# Fitting a nanobody to a DUF5659 domain

Charged, polar and greasy side chains lie close together at this site on a DUF5659 domain-containing protein from Methanospirillum. A binder has to cover the nonpolar surface while replacing the water it strips from the charges. The binder here is a nanobody, numbered sequentially along its chain, as is the target.

Target: MNILKRKRTSKCTSGALVHEYTLSEPVDMSFIGLLGSFGSVEKKVMGDLVMFTFQKDEWFTLKGMSDDPIFYTTCQKSDSKAAEEFIDNLLTTYNNQQQEDGSGV

Starting nanobody: DVQLQASGGGSVQAGGSLRLSCVASQNIFSFRSMGWYRQVPGSQRERVALIANGRPYYAGSVEGRFTISRDNAKNSIYLQMNNLKPEDSAVYYCRALNSRLYWGQGTQVTVSS

This is the structural model for those sequences.
């Protein structure tokens, strides 16, 4: 899972920025499960889909849906670098977990 | 408020082709994604193909055989299914996603060996 596109999609309110991420593959339940190890996840079931909101402390929010390749992030402008570093670490961790299943017997 | 109407299902011999159509009751430009899902009785619906931000996404089992496309003028998406296999037999559903999730009625695809 890689980032294909990142763009700002909303206006600042008190310095908050919203970015839209387009991923190389749809979000799955393993990705949502991994978020729970980094912060709090709220879920709402919509038939076969899960809407989720991830919060890391009070500075970063990530919102998306299962089986959808788009998620949105919200943070203050001053936290933008930390947010990008967090997302890069999250994707690296996810990718490493997915490849371990192909090597074990 | 949004209605999706899927059609184009039927029976075909293995190696054959079918084209599914899904017509939306409103302009499809407003959806963040649209796609095709399929279900065999007793199983969960599985993603077959999806268009999101103008990009197609395919399940590994159909890649290279199926093609999803979009026609904004006709408010429609299509699934061209080539080289059909018996394991492709299922009810196929059209899905659209915006702030809400919309499902169409199923259309049956049956592939005989």
């Amino acid at each position: 899972m890689n980032i294909l596109k990142r763009k700002r999609t909303s206006k600042c309110t008190s310095g908050a920025l919203v970015h839209e991420y387009t991923l190389s593959e749809p979000v799955d339940m393993s990705f949502i499960g991994l978020l729970g190890s980094f912060g709090s996840v709220e879920k709402k079931v919509m038939g076969d889909l899960v809407m989720f909101t991830f919060q890391k402390d009070e500075w970063f929010t990530l919102k998306g849906m299962s089986d959808d390749p788009i998620f949105y992030t919200t943070c203050q402008k001053s936290d933008s670098k930390a947010a990008e570093e967090f997302i890069d670490n999250l994707l690296t961790t996810y990718n490493n977990q997915q490849q371990e299943d192909g090597s074990g017997v | 408020d949004v209605q999706l109407q899927a059609s184009g299902g039927g029976s075909v011999q293995a190696g054959g082709s079918l084209r599914l159509s899904c017509v939306a009751s409103q302009n499809i430009f407003s959806f963040r994604s649209m796609g095709w899902y399929r279900q065999v009785p007793g199983s969960q619906r599985e993603r077959v193909a999806l268009i999101a931000n103008g990009r197609p996404y395919y399940a590994g089992s159909v890649e290279g055989r199926f093609t999803i496309s979009r026609d904004n003028a006709k408010n429609s998406i299509y699934l061209q299914m080539n080289n059909l296999k018996p394991e492709d037999s299922a009810v196929y559903y059209c899905r659209a996603l915006n702030s809400r999730l919309y499902w169409g009625q199923g259309t049956q695809v049956t592939v005989s060996s």

The structures and the effects on binding all come from computation, and none has been measured.

At the start, the nanobody's framework residues Tyr37 and Arg47 engage target Asp67, while its CDR loops reach the neighbouring loop and strands. Every substitution is in the nanobody, and each mutant is compared with the parent sequence, the best design up to that point.

## Arg32 to Ser, Arg55 to Ile, Leu97 to Phe

Arg32 in CDR1 forms a salt bridge with target Asp68 and a hydrogen bond to the Ile70 backbone. Arg55 in CDR2 rests on target Leu4, and Leu97 in CDR3 on target Met65 and Asp68. What follows from giving up both arginines and adding a ring?

Prediction: Affinity is higher, and this mutant becomes the parent sequence. Ser32 hydrogen-bonds to target Glu20 and Tyr72, Ile55 lies against Leu4 and Lys5, and Phe97 extends its coverage to Gly64 and Tyr72. Broader packing and new hydrogen bonds plausibly outweigh the lost salt bridge, though no single substitution can be credited.

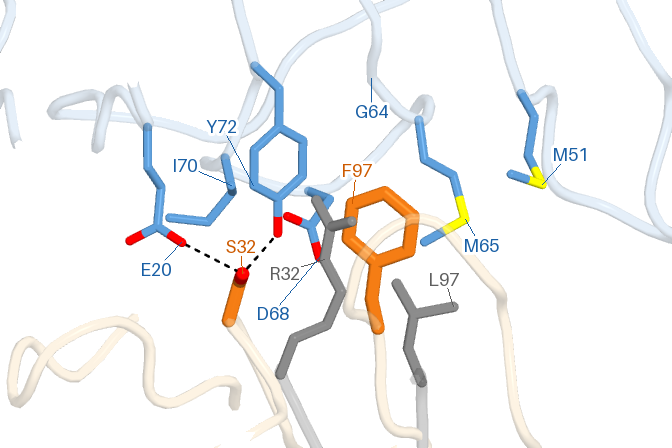
Leu97 to Phe and Arg32 to Ser (old side chains gray, new ones orange) are shown with target residues in blue, including Glu20, Met65, Asp68 and Tyr72. Dashes in these pictures mark polar contacts in a single prediction; the text counts only contacts that most of the models share.

## Asn53 to Glu, Phe97 to Trp, Leu101 to Phe

Asn53 in CDR2 hydrogen-bonds to target Lys5, Lys7, Glu20 and Thr22. Phe97 covers the patch around target Met65, and Leu101 in CDR3 touches target Leu49 and Met65. Do a charge and larger rings help?

Prediction: Affinity is lower, so the parent sequence stays. Trp97 adds target Ile70 and Phe101 adds Met46. Glu53 pairs with target Lys7, but loses the hydrogen bonds and approaches Glu20. That repulsion may cancel the extra packing.

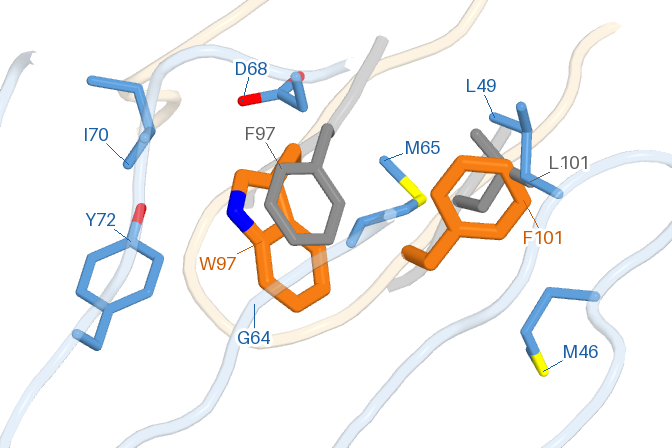
Phe97 to Trp and Leu101 to Phe appear with target Met46, Leu49, Met65 and Ile70.

## Ser32 to Lys, Ser33 to Trp, Phe97 to Val

Ser32 bonds to target Glu20 and Tyr72, its CDR1 neighbour Ser33 bonds to target Asp68, and Phe97 lies over target Met65. Can bulk move from CDR3 to CDR1?

Prediction: Affinity is much lower, with no reliable binding geometry, and the mutant is dropped. Tryptophan may crowd the space beside Asp68, while valine probably covers too little of the nonpolar patch.

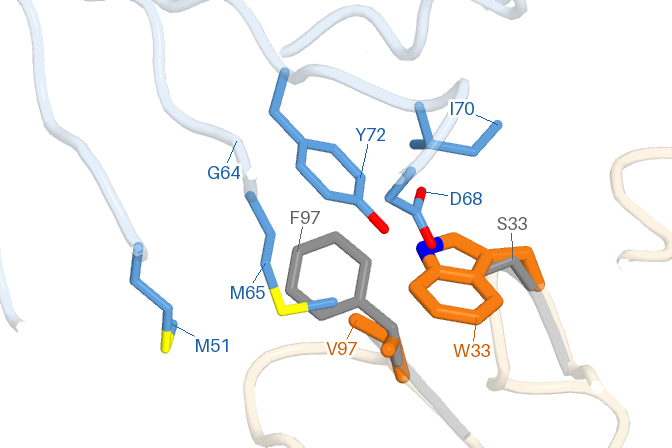
Phe97 to Val and Ser33 to Trp, overlaid on the parent's pose, are shown near target Met65, Asp68 and Tyr72.

## Ser32 to Phe, Leu50 to His, Asn53 to Val

Ser32 and Asn53 both hydrogen-bond to target Glu20, while Leu50 in CDR2 grazes the target's Asp67–Pro69 loop. How does a greasier surface opposite Glu20 fare?

Prediction: The model cannot place this mutant with confidence, and affinity is far lower. It is set aside. Neither phenylalanine nor valine has a side-chain donor, which could leave Glu20 covered without a partner.

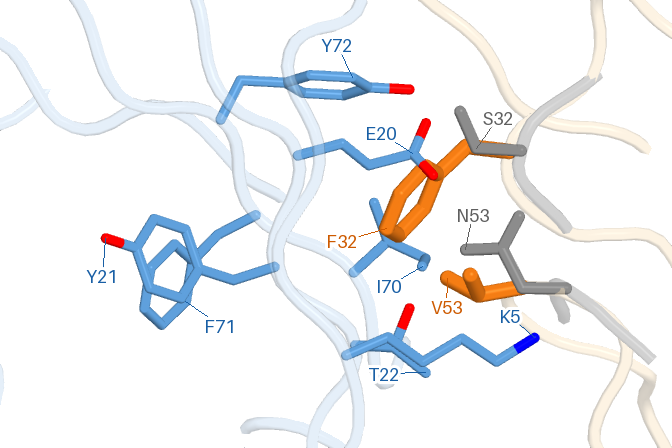
Asn53 to Val and Ser32 to Phe are superimposed on the parent's pose beside target Glu20, Thr22 and Tyr72.

## Phe29 to Asp, Asn98 to Asp

Phe29 in CDR1 has no lasting contact with the target, and Asn98 in CDR3 only brushes target Tyr72. Do acids at the margin matter?

Prediction: The pair gives higher affinity and enters the parent sequence. Neither aspartate gains a contact, but Phe97 now reaches target Ile70 and the Ser99 backbone hydrogen-bonds to target Tyr72. The effect may be indirect, through loop positioning.

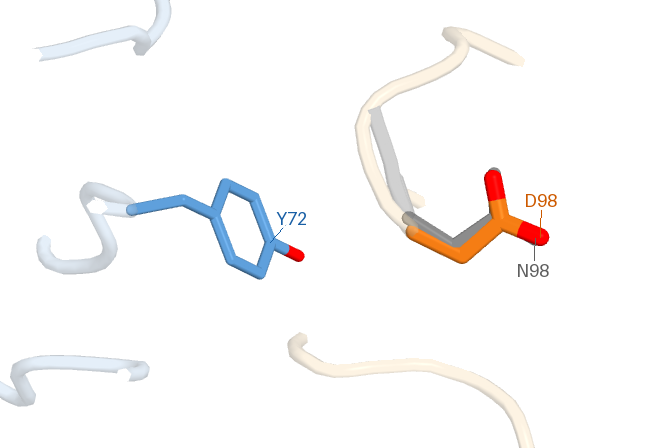
Asn98 to Asp is shown beside target Tyr72.

## Ser33 to Glu, Leu50 to Ile, Phe97 to Asp

Ser33, Leu50 and Phe97 all border target Asp68, through a hydrogen bond, a faint touch and packing, respectively. Are acids welcome here?

Prediction: Affinity is sharply lower and no dependable pose emerges, so nothing is kept. The new carboxylates probably repel Asp68, and aspartate is a poor cover for methionine.

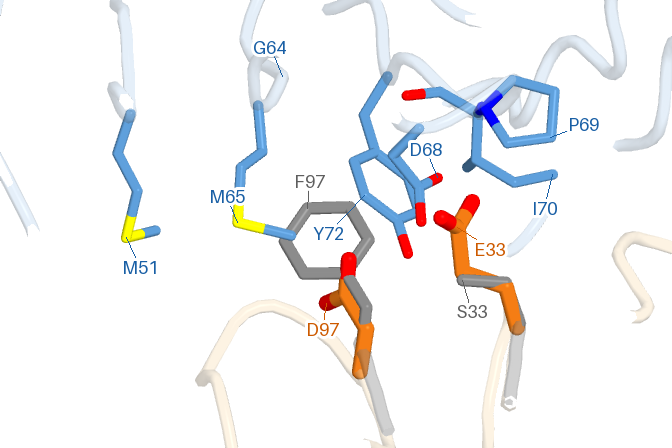
Phe97 to Asp and Ser33 to Glu are laid over the parent's pose near target Met65 and Asp68.

## Ile55 to His, Arg95 to Asn

Ile55 leans on target Leu4. Arg95 in CDR3, initially paired with target Asp67, now forms a salt bridge with Asp68. Can uncharged polar residues serve instead?

Prediction: Lower affinity leaves the parent sequence in place. His55 still touches Leu4, but Asn95 holds no steady contact, and Tyr37 loses its hydrogen bonds to target Asp67. Weaker pairing with the acidic loop is the likeliest cost.

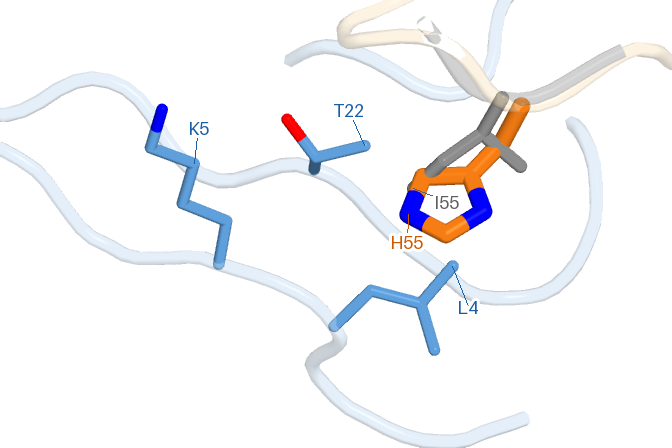
Ile55 to His is drawn with target Leu4, Lys5 and Thr22.

## Ile55 to Leu, Phe97 to Lys

Ile55 contacts target Leu4, and Phe97 spans target Gly64, Met65, Asp68, Ile70 and Tyr72. Can a lysine take advantage of Asp68?

Prediction: Affinity is far lower, without a trustworthy pose, and the mutant is discarded. Since Ile55 to Leu is conservative, suspicion falls on placing lysine's charge against a largely nonpolar patch.

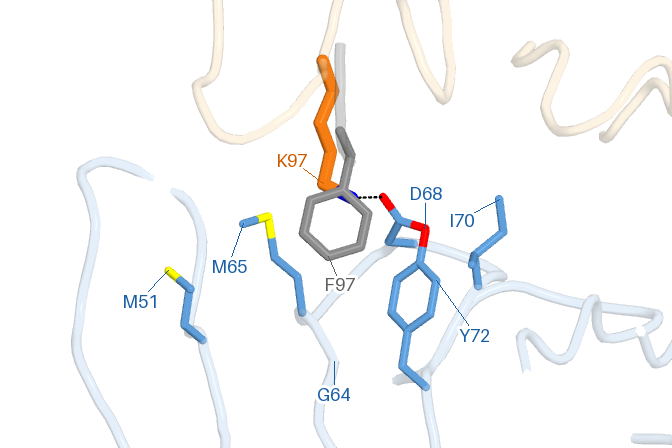
Phe97 to Lys is shown with target Met65, Asp68, Ile70 and Tyr72.

## Tyr57 to Leu, Asp98 to Asn

Tyr57 in CDR2 hydrogen-bonds to the backbone of target Leu23 and lies against Ser24, Glu25 and Pro69. Asp98 skims target Tyr72. What do an aliphatic residue and a return to asparagine bring?

Prediction: This mutant has much lower affinity and is not kept. Leu57 retains only Pro69. An earlier parent sequence accommodates Asn98, so losing the tyrosine's ring and hydroxyl probably matters more.

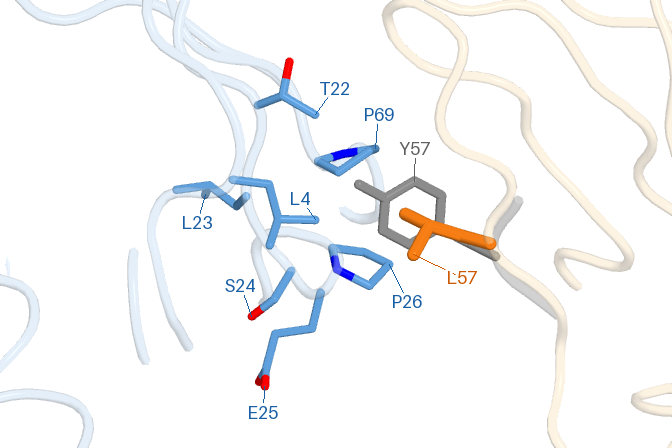
Tyr57 to Leu appears with target Leu23, Ser24, Glu25 and Pro69.

## Ala52 to Ser, Asn53 to Tyr, Tyr57 to Gly

In CDR2, Ala52 touches target Ile70, Asn53 bonds to the polar group around target Glu20, and Tyr57 bonds to target Leu23. Can the loop carry its tyrosine elsewhere?

Prediction: No convincing complex forms, and affinity is far lower. The parent sequence stands. Glycine removes the side chain at 57, while tyrosine may be too large for asparagine's niche.

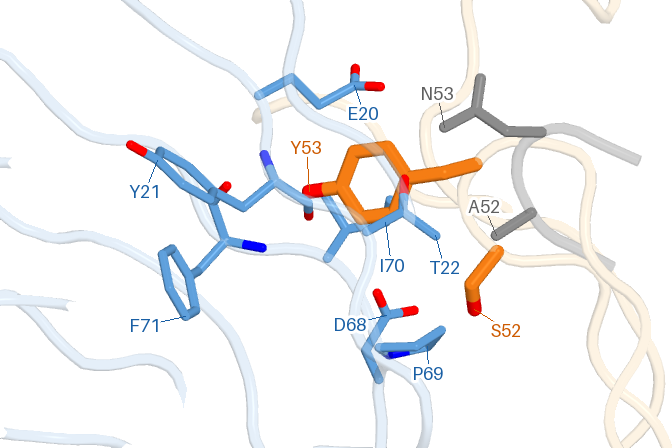
Asn53 to Tyr and Ala52 to Ser, placed on the parent's pose, face target Glu20, Thr22 and Ile70.

## Ala52 to Pro, Ile55 to Val

Ala52 meets target Ile70, and Ile55 meets target Leu4. What if both stay nonpolar but change shape?

Prediction: Affinity is much lower and the pose uncertain, so neither substitution is retained. Proline restricts the backbone and removes its amide hydrogen, perhaps distorting CDR2 just before Asn53. A contribution from the shorter valine cannot be excluded.

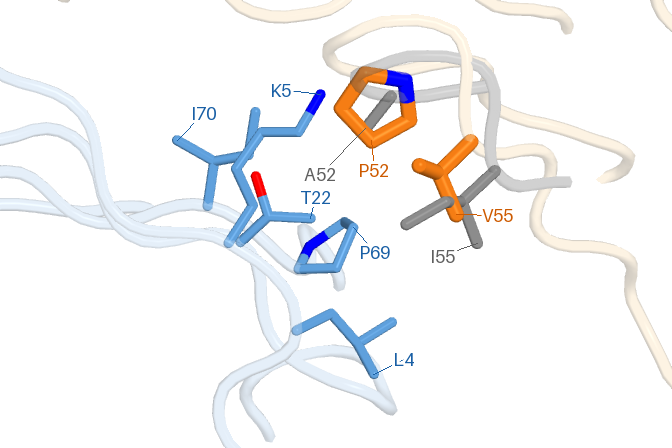
Ala52 to Pro and Ile55 to Val are shown with target Leu4 and Ile70.

## Pro56 to Thr, Ser99 to Gly, Arg100 to Asn

Pro56 in CDR2 makes no steady target contact. In CDR3, Ser99 rests against target Tyr72 and bonds to it through the backbone, while Arg100 grazes target Met51. How does the interface respond to these peripheral changes?

Prediction: Affinity comes out higher, and all three join the parent sequence. Gly99 keeps the backbone bond, Asn100 still grazes Met51, and Thr56 remains clear of the target. The contacts do not explain the gain.

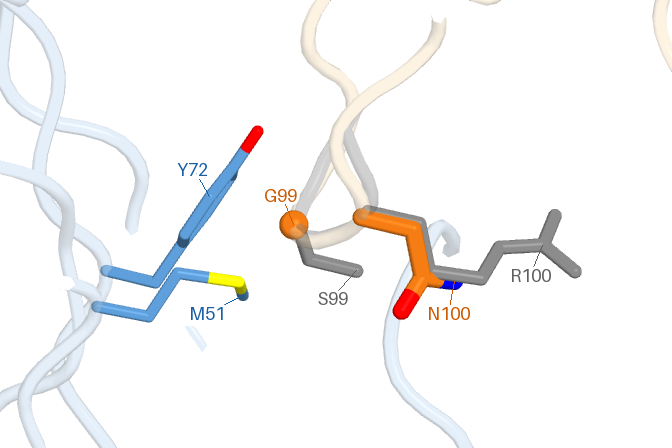
Ser99 to Gly and Arg100 to Asn are drawn beside target Met51 and Tyr72.

## Ser30 to Tyr, Tyr57 to Asp, Phe97 to Val

Ser30 in CDR1 brushes target Lys11, Tyr57 lies along target Ser24 and Glu25, and Phe97 covers target Met65. Can one new ring stand in for two?

Prediction: The mutant is rejected, with far lower affinity and no reliable placement. Both broad aromatic contacts are presumably lost, and Asp57 may also repel Glu25.

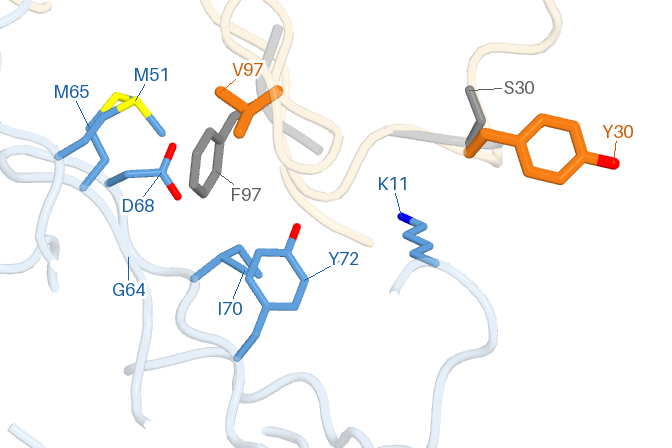
Phe97 to Val and Ser30 to Tyr are overlaid on the parent's pose with target Lys11, Met65 and Tyr72.

## Tyr57 to Phe, Asp98 to Lys

Tyr57 bonds to the backbone of target Leu23, and Asp98 lightly touches target Tyr72. What happens when a hydroxyl goes and a charge reverses?

Prediction: Affinity is much lower, and the parent sequence is unchanged. Phe57 keeps target Ser24 and Pro69 but loses Glu25 and the Leu23 bond. Lys98 makes no lasting contact, and Gly99 loses its bond to Tyr72. Either loop could be responsible.

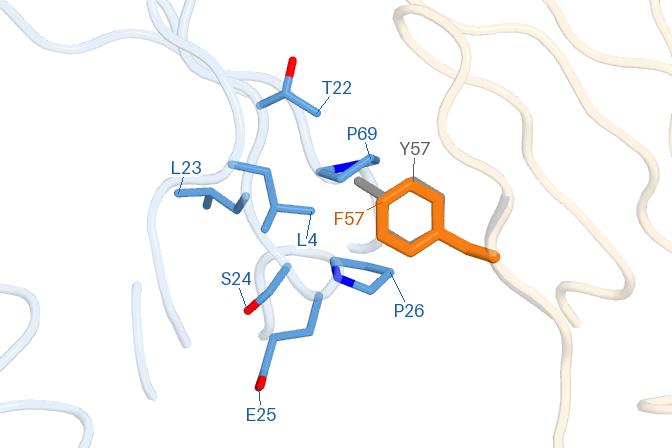
Tyr57 to Phe is shown with target Leu23, Ser24, Glu25 and Pro69.

## Ser30 to Glu, Arg95 to His, Asp98 to Trp

Arg95 pairs with target Asp68, while Ser30 and Asp98 skim target Lys11 and Tyr72, respectively. Can these margins supply new partners as the arginine goes?

Prediction: Far lower affinity rules this mutant out. Glu30 finds no steady partner, Trp98 only skims Tyr72, and His95 just reaches target Met65. The lost salt bridge and the broken bond between Gly99 and Tyr72 probably outweigh new framework packing against target Leu49.

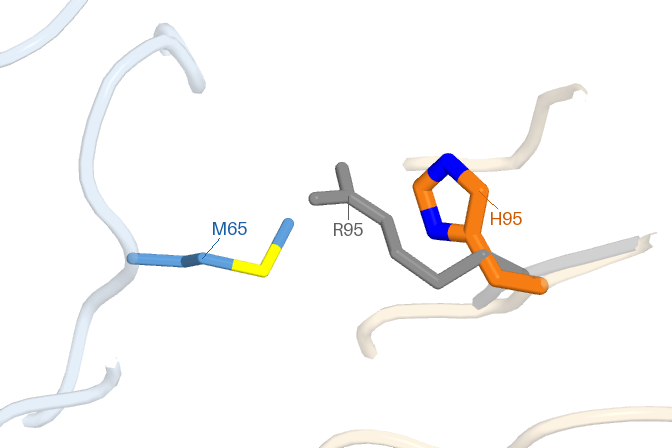
Arg95 to His is shown near target Met65, with the parent nanobody laid onto the mutant's pose.

## Ser30 to Ala, Gly99 to Ala

Ser30 lies at the edge of target Lys11, and the Gly99 backbone bonds to target Tyr72. Is alanine interchangeable with these small residues?

Prediction: Affinity is lower, and the parent sequence is retained. Ala30 has no steady contact, and Ala99 touches Tyr72 without the hydrogen bond. That loss may be the cost, but size alone cannot explain it, since Ser99 also makes the bond.

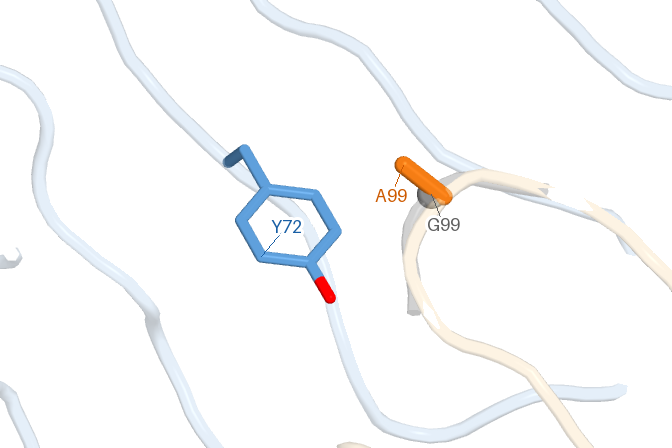
Gly99 to Ala appears next to target Tyr72.

## What the predictions favor

The best design carries Asp29, Ser32, Ile55, Thr56, Phe97, Asp98, Gly99 and Asn100. Its predicted affinity is much higher than the starting nanobody's, and its interface is modelled with confidence.

Final nanobody: DVQLQASGGGSVQAGGSLRLSCVASQNIDSFSSMGWYRQVPGSQRERVALIANGITYYAGSVEGRFTISRDNAKNSIYLQMNNLKPEDSAVYYCRAFDGNLYWGQGTQVTVSS

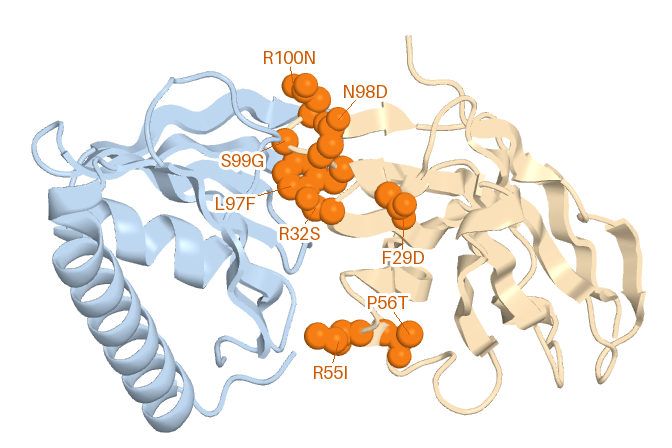
The final complex shows the target in pale blue and the nanobody in pale orange, with side chains that differ from the start as orange spheres.

Every mutant combines substitutions, so preferences at single positions are inferences. The predictions favor a large nonpolar side chain, best represented by Phe97, over target Met65, Ile70 and Tyr72. They favor cations and hydrogen-bond donors at the target's Asp67 and Asp68, supplied by Arg47, Arg95, Tyr37 and Ser33. Opposite target Glu20, they favor the small, neutral, polar Ser32 and Asn53.

Tyr57 offers a ring for target Pro69 and a hydroxyl for the Leu23 backbone. Ala52, Ile55 and Leu101 add nonpolar contacts with target Ile70, Leu4 and Leu49, respectively, and the backbone at 99 bonds to target Tyr72.

The predictions disfavor acids facing the target's carboxylates, small or charged residues at 97, replacing Tyr57 or Arg95, and proline at 52.